The target is bacteriophage lambda head decoration protein D, from Cardiobacterium.

Target sequence: MPQANILSLGINLKEAVKRGQLVSMTGELATTGSKEPIGVAQYDGKAGERIPAIALGLADITASGLAVGDGVKANAGNAEKATSTAEAFAFVHSVEGSRVEIFIK

Starting minibinder: DPVVLALLADPAEAVRRLRRILRNMAAALPSARPLSPKEKRFRREEEEQLRNLLREMAASPGFPPEAVRELERRFERLRRRRAEAEA

A model of the two together, with the target as the first chain:
Amino acid sequence: MPQANILSLGINLKEAVKRGQLVSMTGELATTGSKEPIGVAQYDGKAGERIPAIALGLADITASGLAVGDGVKANAGNAEKATSTAEAFAFVHSVEGSRVEIFIK
Amino acid sequence: DPVVLALLADPAEAVRRLRRILRNMAAALPSARPLSPKEKRFRREEEEQLRNLLREMAASPGFPPEAVRELERRFERLRRRRAEAEA
């Protein structure tokens, strides 16, 4: 797929994150309901750094317990199965072992 | 384009999300340090991705034209402010 299939946003980090973690617009590890997820970190980063996060399109994460079609929510930067569509910021597109692709709409 | 097709499933939500994204990008605090060359490349790519997305939305009858024009105005204001800060 062409590179134009995603939108990445620069996020000013307030805390350390690892590539593939869910982040909020304020630069914190995301938790649905409080620090709402805006995207998936494309690189490891430390507090005070700016890193790109995928905010629209396909993004790779590491997770277990997810299946294709599941909605995704965040808990301290980790992806979990959403309990409702309203809670989901993304949906599981593919699963290969612990490698999961999510589609962020 | 899969992103545009996904946004067409709920155009009002798509507009709300892009409005929030542009507002947050415009309200971001100025960095205390200059952007690295890598960070400048990320910003250029971010702006190109947004420009292309807005162009696709404007060409699609599924999005309210007034809302797309508002997003385009916000995007151009953001670009102008970023260009002035680099000067």
């Amino acid at each position: 797929m062409p590179q134009a299939n995603i939108l990445s946003l620069g996020i000013n980090l307030k805390e350390a994150v690892k590539r593939g973690q869910l982040v909020s617009m304020t630069g914190e590890l995301a938790t649905t309901g409080s620090k709402e997820p805006i995207g998936v970190a494309q690189y490891d980063g430390k507090a005070g750094e700016r890193i790109p996060a995928i905010a629209l399109g396909l993004a790779d994460i590491t997770a277990s317990g997810l299946a294709v079609g599941d909605g995704v929510k965040a808990n301290a930067g980790n992806a979990e199965k959403a309990t409702s569509t309203a809670e989901a910021f993304a949906f599981v597109h593919s699963v290969e072992g612990s490698r999961v692709e999510i589609f962020i709409k | 384009d899969p992103v545009v097709l996904a946004l067409l499933a709920d155009p009002a939500e798509a507009v709300r999300r892009l409005r929030r994204i542009l507002r947050n990008m415009a309200a971001a605090l100025p960095s205390a340090r200059p952007l690295s060359p890598k960070e400048k490349r990320f910003r250029r790519e971010e702006e190109e991705q947004l420009r292309n997305l807005l162009r696709e939305m404007a060409a699609s009858p599924g999005f309210p034209p007034e809302a797309v024009r508002e997003l385009e105005r916000r995007f151009e204001r953001l670009r102008r402010r970023r260009a002035e800060a680099e000067a």

All structures and binding outcomes here are computed predictions, and none has been measured experimentally.

## Round 1: R17K

R17, in the binder's second helix, hydrogen-bonds to the backbone of target K105. With lysine in its place, predicted binding is much stronger, and R17K is carried forward. K17 keeps that bond, also bonds to the backbone of target A55, and lies against target L56. The charge is unchanged, so the gain probably comes from geometry: a compact amine may fit among these backbone carbonyls better than a broad guanidinium group.

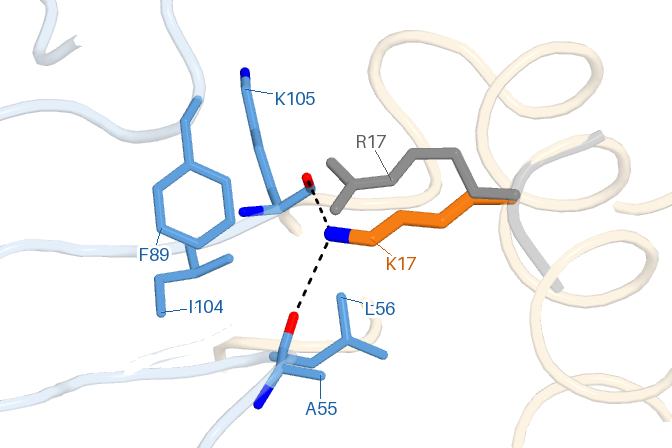
R17K near target A55, L56 and K105, with the old side chain in gray, the new one in orange and target residues in blue. Each close-up shows one of several predicted models, with close polar atoms joined by dashes; a bond that most other predictions lack is treated as absent in the text.

## Round 2: Q49Y

In helix 3, binder Q49 rests against target I6 and L7 and hydrogen-bonds to the backbone of S8. The tyrosine variant ranks far lower than the best design so far and is dropped. It cannot be placed reliably on the target. A likely reason is that glutamine's amide suits the exposed strand backbone, whereas a bulky ring cannot make the same bond in that space.

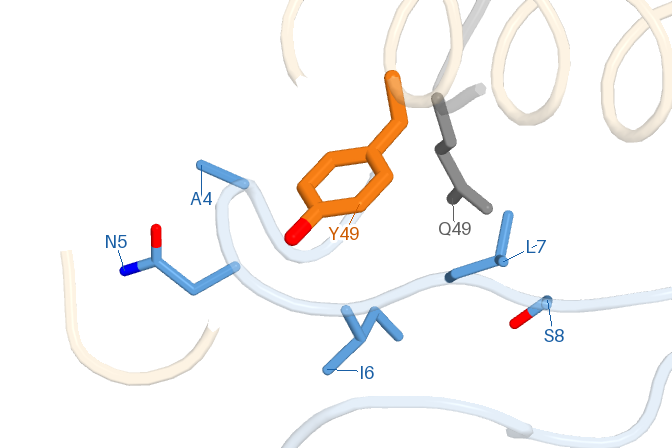
Q49Y beside target I6, L7 and S8.

## Round 3: E46L

One helical turn away, binder E46 contacts target L9 and hydrogen-bonds to the backbone of G10. Leucine makes predicted binding much weaker, so E46 stays. The modelled complex is too uncertain to read contacts from. Leucine could offer a nonpolar surface to target L9 but has no side-chain hydrogen-bond acceptor, which suggests that the polar contact matters here.

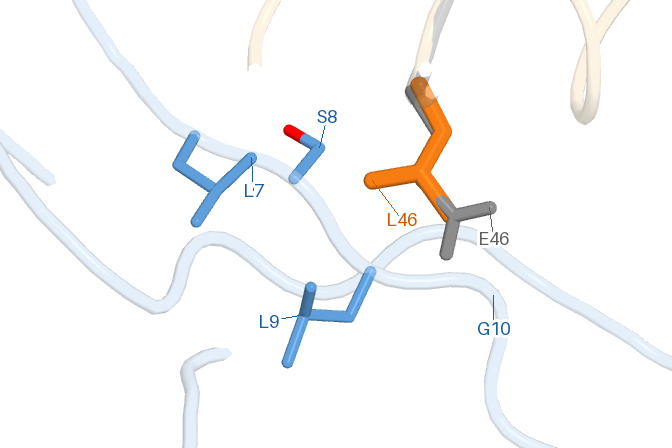
E46L laid onto the earlier design's pose, beside target L9 and G10.

## Round 4: I21L

This mutation moves a methyl branch in binder I21, a helix 2 residue touching target L9 and I38. The design ranks lower and is set aside. L21 still reaches I38 but loses L9, which binder M25 now contacts, and binder K17 loses its bond to target A55. Isoleucine's particular shape seems to help seat this helix.

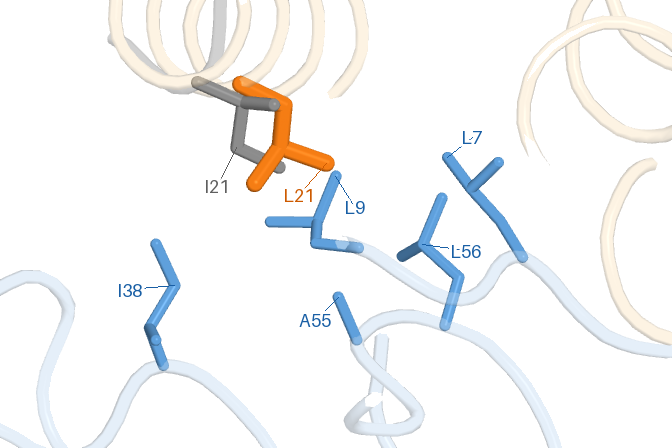
I21L with target L9, I38 and A55.

## Round 5: V3L

Binder V3, in helix 1, sits against target N5, L56 and F103. Enlarging it to leucine leaves predicted binding about the same, and valine is retained. L3 touches target I6 and F103, while binder A6 loses contact with target K105. This patch can apparently trade one set of contacts for another at little cost.

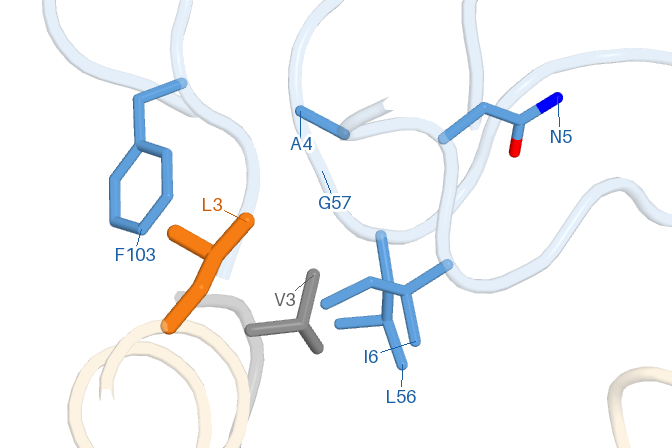
V3L among target N5, I6, L56 and F103.

## Round 6: V3S

The same valine, with its contacts to target N5, L56 and F103, now becomes a small, polar serine. The ranking hardly moves, and V3 again stays. S3 touches only target I6, binder A6 loses target K105, and binder E46 gains a salt bridge with target R50. That bridge may offset the lost packing, or the side chain at position 3 may simply matter little in this design.

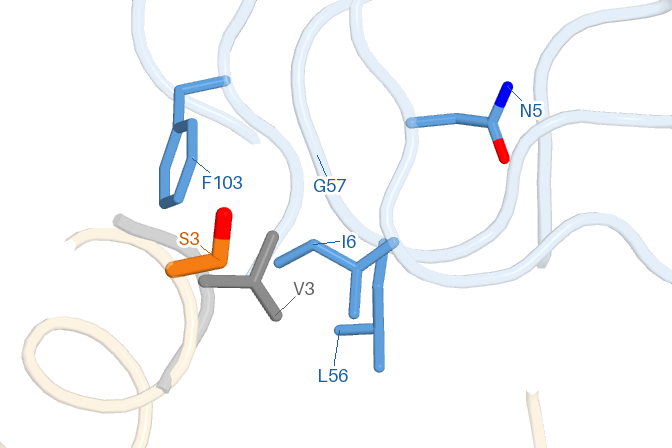
V3S with target N5, I6, L56 and F103.

## Round 7: F42L

The ring of binder F42, in helix 3, lies against target Y43 and P52. Leucine ranks about level with it and is not adopted. L42 gives up Y43 but contacts target G10, R50, I51 and P52. Aromaticity looks dispensable here, perhaps because an aliphatic side chain can cover a comparable surface.

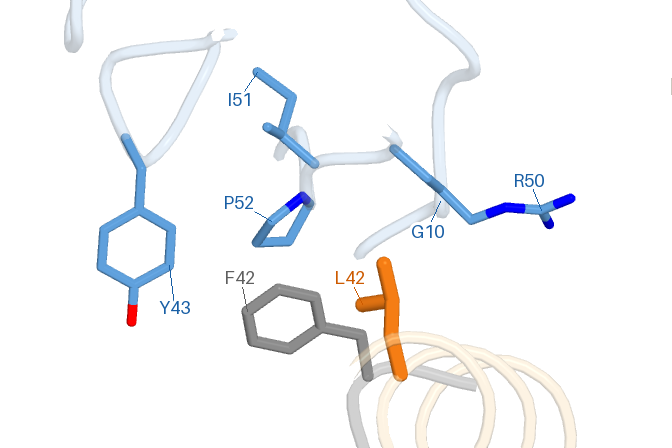
F42L near target G10, Y43, R50, I51 and P52.

## Round 8: L35I

Binder L35 lies in the loop between helices 2 and 3 and only grazes target R50. Predicted binding is much weaker with isoleucine, so leucine remains. I35 has no persistent target contact. Binder R33 and E39 lose their bonds to the backbone of target G48 and R50, respectively, although E39 gains a salt bridge with R50. Binder V3 also loses target L56. Branching next to the main chain may reshape the loop and pull its neighbours out of position.

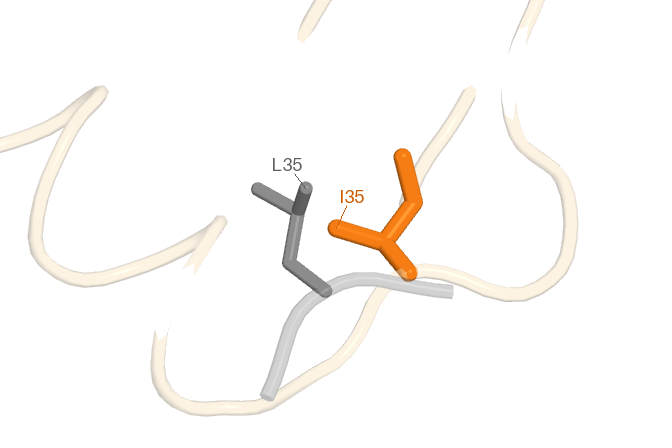
L35I with the old binder laid onto the new pose and no target residue near enough to draw.

## Round 9: M25G + E39V

Binder M25, in helix 2, brushes target L9, while E39, in helix 3, leans on target R50 and bonds to its backbone. Together the mutations make little difference to predicted binding, and neither is kept. G25 has no stable contact, and V39 still touches R50 without the bond. Binder R33 and E46 also lose their bonds to the backbone of target G48 and G10. The contacts do not explain why these losses are tolerated.

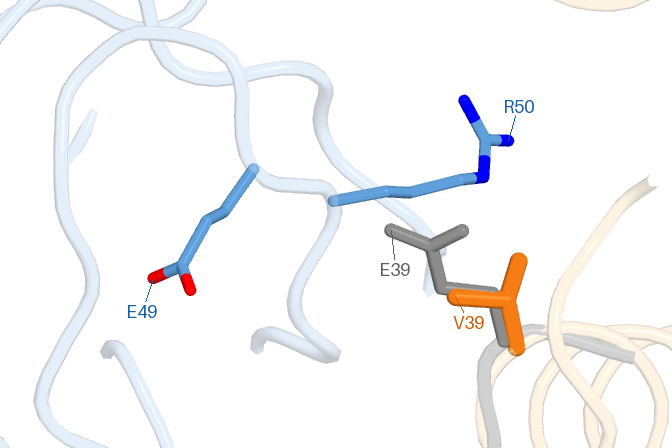
E39V beside target E49 and R50.

## Round 10: A6G + E39P

In helix 1, binder A6 touches target F103 and K105. It becomes glycine, while E39, the partner of target R50, becomes proline. The pair ranks far lower and is discarded. No dependable binding arrangement emerges. Both mutations could destabilize helices, glycine through flexibility and proline through its constrained ring and missing amide hydrogen, but their effects cannot be separated.

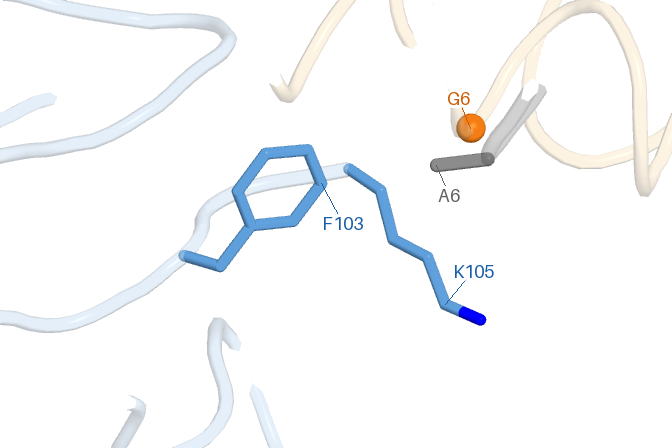
A6G laid onto the earlier design's pose, near target F103 and K105.

## Round 11: M25W + S31D

Binder M25 makes only glancing contact with target L9, and loop residue S31 has no regular partner on the target. With tryptophan and aspartate, predicted binding is stronger, and this becomes the best design so far. Neither new residue consistently touches the target, and binder I21 loses target I38, so the contacts leave the gain unexplained. An effect on the binder's own conformation is possible, but neither mutation can be credited alone.

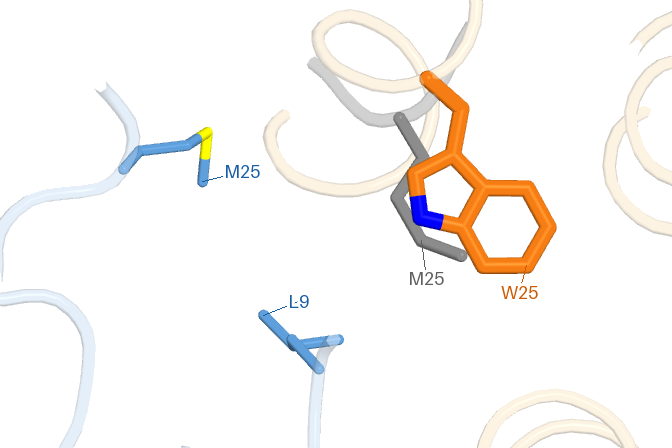
Binder M25W near target L9 and the target's own M25.

## Round 12: L50M

Binder L50, in helix 3, makes a hydrophobic contact with target L7. Methionine ranks far lower and is not kept. M50 still touches that leucine, and binder R43 is no longer close to the like charge of target R50, which should if anything help. These contacts do not account for the drop, though a flexible methionine may fill the space less snugly.

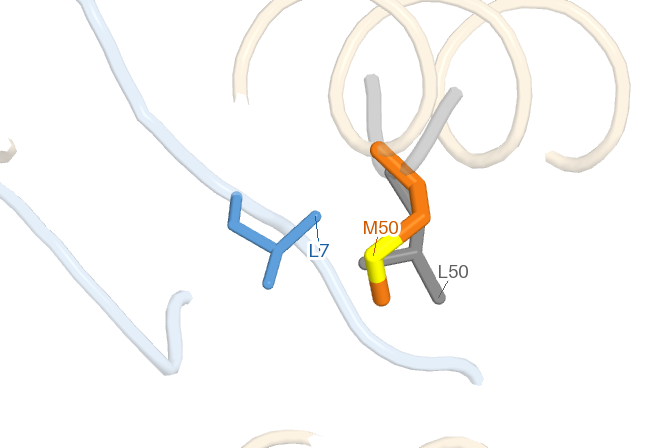
L50M against target L7.

## Round 13: R20E

This mutation reverses the charge of binder R20, which extends from helix 2 over target M25. Predicted binding becomes much weaker, and arginine stays. E20 scarcely reaches the methionine, while target K105 gains packing from binder K17 and loses it from A6. Arginine's longer side chain probably covers the methionine better, although charge could also contribute.

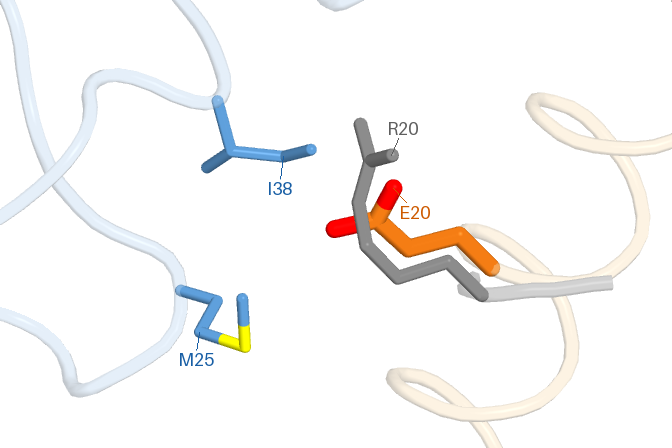
R20E near target M25 and I38.

## Round 14: I21E

Binder I21, which at this stage contacts target L9, is replaced by glutamate. The variant ranks far below the best design so far and is dropped. The binder shifts, and E21 meets target L7 instead. Binder D1 gains a bond to the backbone of target N5, and E46 and Q49 make new contacts with target S8. However, binder A6, L7 and K17 lose target K105, L56 and A55, respectively. A carboxylate probably suits this nonpolar patch poorly. As with I21L, losing L9 goes together with losing the A55 bond.

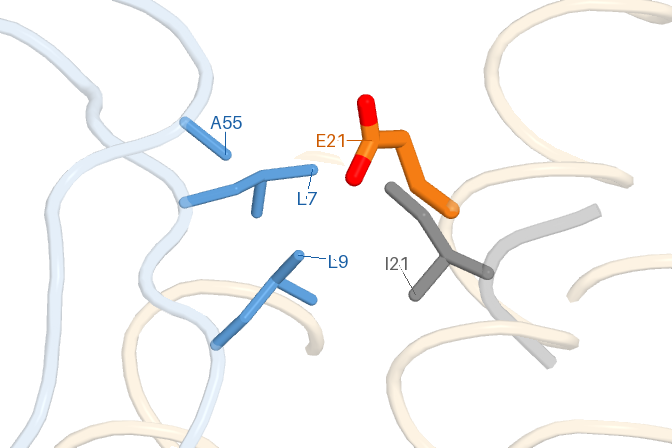
I21E near target L7, L9 and A55, with the old binder laid onto the new pose.

## Round 15: L18E

Binder L18, also in helix 2, has only marginal contact with target L7. Glutamate here gives much weaker predicted binding, so leucine is retained. The variant's position on the target is uncertain. With so little direct contact to lose, the likelier problem is a charge disturbing the binder's own hydrophobic packing or sitting too near the target's nonpolar surface.

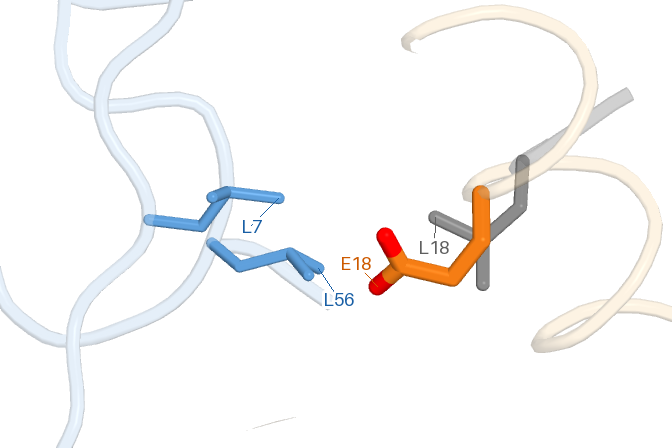
L18E near target L7 and L56.

## Round 16: D1M

At the binder's N terminus, D1 lightly touches target A4 and N5. Methionine ranks higher, and D1M joins the best design so far. M1 settles against target F103, binder P2 contacts target Q3, and binder V3 forms a main-chain hydrogen bond with target A4. Binder R43 also ceases to crowd target R50. A hydrophobic contact with the phenylalanine ring plausibly anchors the terminus and lets the backbones pair.

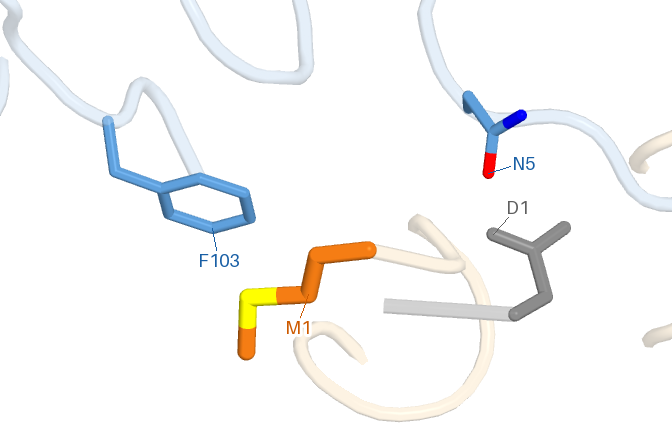
D1M near target N5 and F103, with the old binder laid onto the new pose.

## Round 17: V3A + L50M

Binder V3 now touches target N5, I6 and L56 as well as bonding to A4, and binder L50 still meets target L7. Predicted binding is weaker for the double mutant, which is set aside. A3 retains only I6, while M50 keeps its leucine partner. Binder P2 loses target Q3, and target L56 exchanges its contact with binder K17 for one with L53. L50M is a reasonable suspect after round 12, but this pair does not isolate either effect.

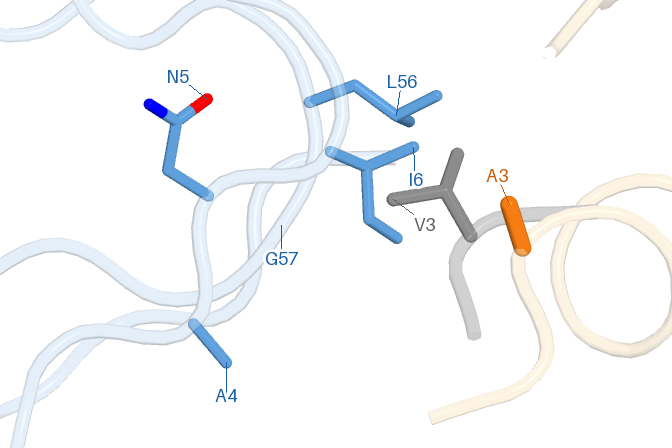
V3A among target A4, N5, I6 and L56.

## Round 18: N24L

Binder N24 sits a turn beyond R20 and also contacts target M25. Changing it to leucine lowers the ranking, so asparagine stays. L24 still touches the methionine, but binder L7, R20 and I21 lose target L56, M25 and L9, respectively. Binder R33 and R43 also approach the positive charge of target R50. Leucine is a reasonable chemical partner for methionine, but it may upset the fit of the surrounding interface.

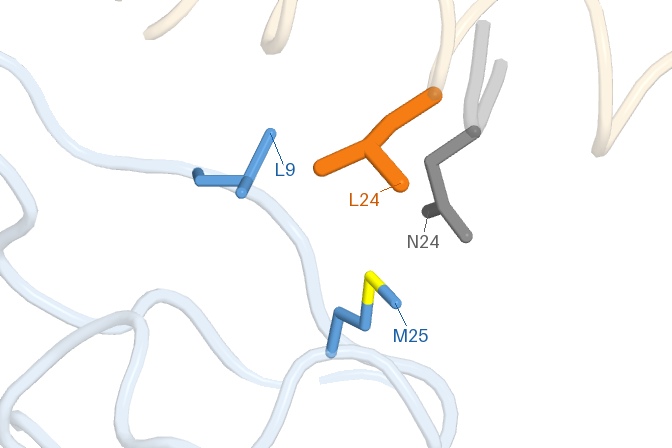
N24L beside target L9 and M25.

## Round 19: L7F + E86Q

Binder L7, in helix 1, rests on target L56, and E86, in helix 4, forms a salt bridge with target R50. The combination makes predicted binding much weaker and is not kept. F7 still meets L56, but Q86 has no lasting target contact. Binder M1 and P2 lose their partners and V3 loses its main-chain bond, although V3 gains target G57 and F103 and binder V4 gains target I6. The larger ring may displace the terminus, the lost salt bridge may matter, or both.

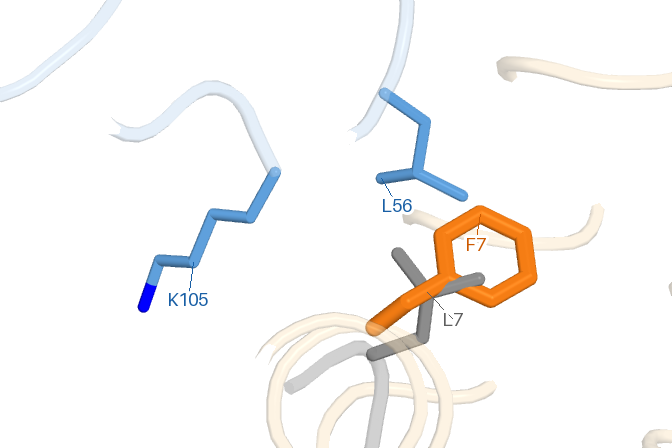
Binder L7F near target L56 and K105.

## The final design and what the target favors

The overall best is the round 16 design, D1M + R17K + M25W + S31D. It ranks far higher than the starting design, and its interface is predicted with confidence.

Final sequence: MPVVLALLADPAEAVRKLRRILRNWAAALPDARPLSPKEKRFRREEEEQLRNLLREMAASPGFPPEAVRELERRFERLRRRRAEAEA

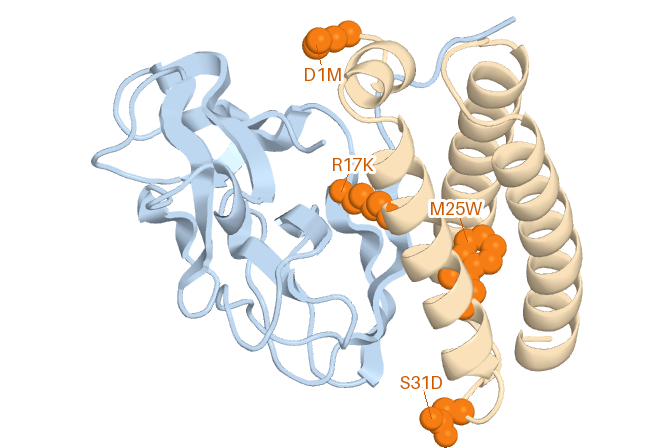
The final complex, with the target in pale blue, the binder in pale orange and side chains that differ from the start as orange spheres.

The predictions favor a binder that combines hydrogen bonds to the target's backbone with closely fitted hydrophobic contacts. Lysine at binder position 17, reaching target A55 and K105, gives the largest single gain. Along the target strand from L7 to G10, the polar ends of binder Q49 and E46 are preferred to tyrosine and leucine, respectively, although round 9 shows that the E46 bond can lapse without an evident penalty.

For packing, the models favor binder I21 against target L9, L50 against target L7, and M1 against target F103, with binder R20 and N24 covering target M25. Binder L35 appears to support the loop near target G48 and R50. Positions 3 and 42 tolerate the single mutations tried, though position 3 is tested alone only before D1M. Binder W25 and D31 are supported only as a pair, as is keeping A6 with E39 and L7 with E86.

The predictions argue against glutamate at binder positions 18, 20 and 21, and against the combined glycine and proline mutations in the contacting helices. They also discourage treating hydrophobic residues as interchangeable: I21L, L35I and L50M all preserve the chemistry and all weaken predicted binding, which suggests that this target is selective about side-chain shape.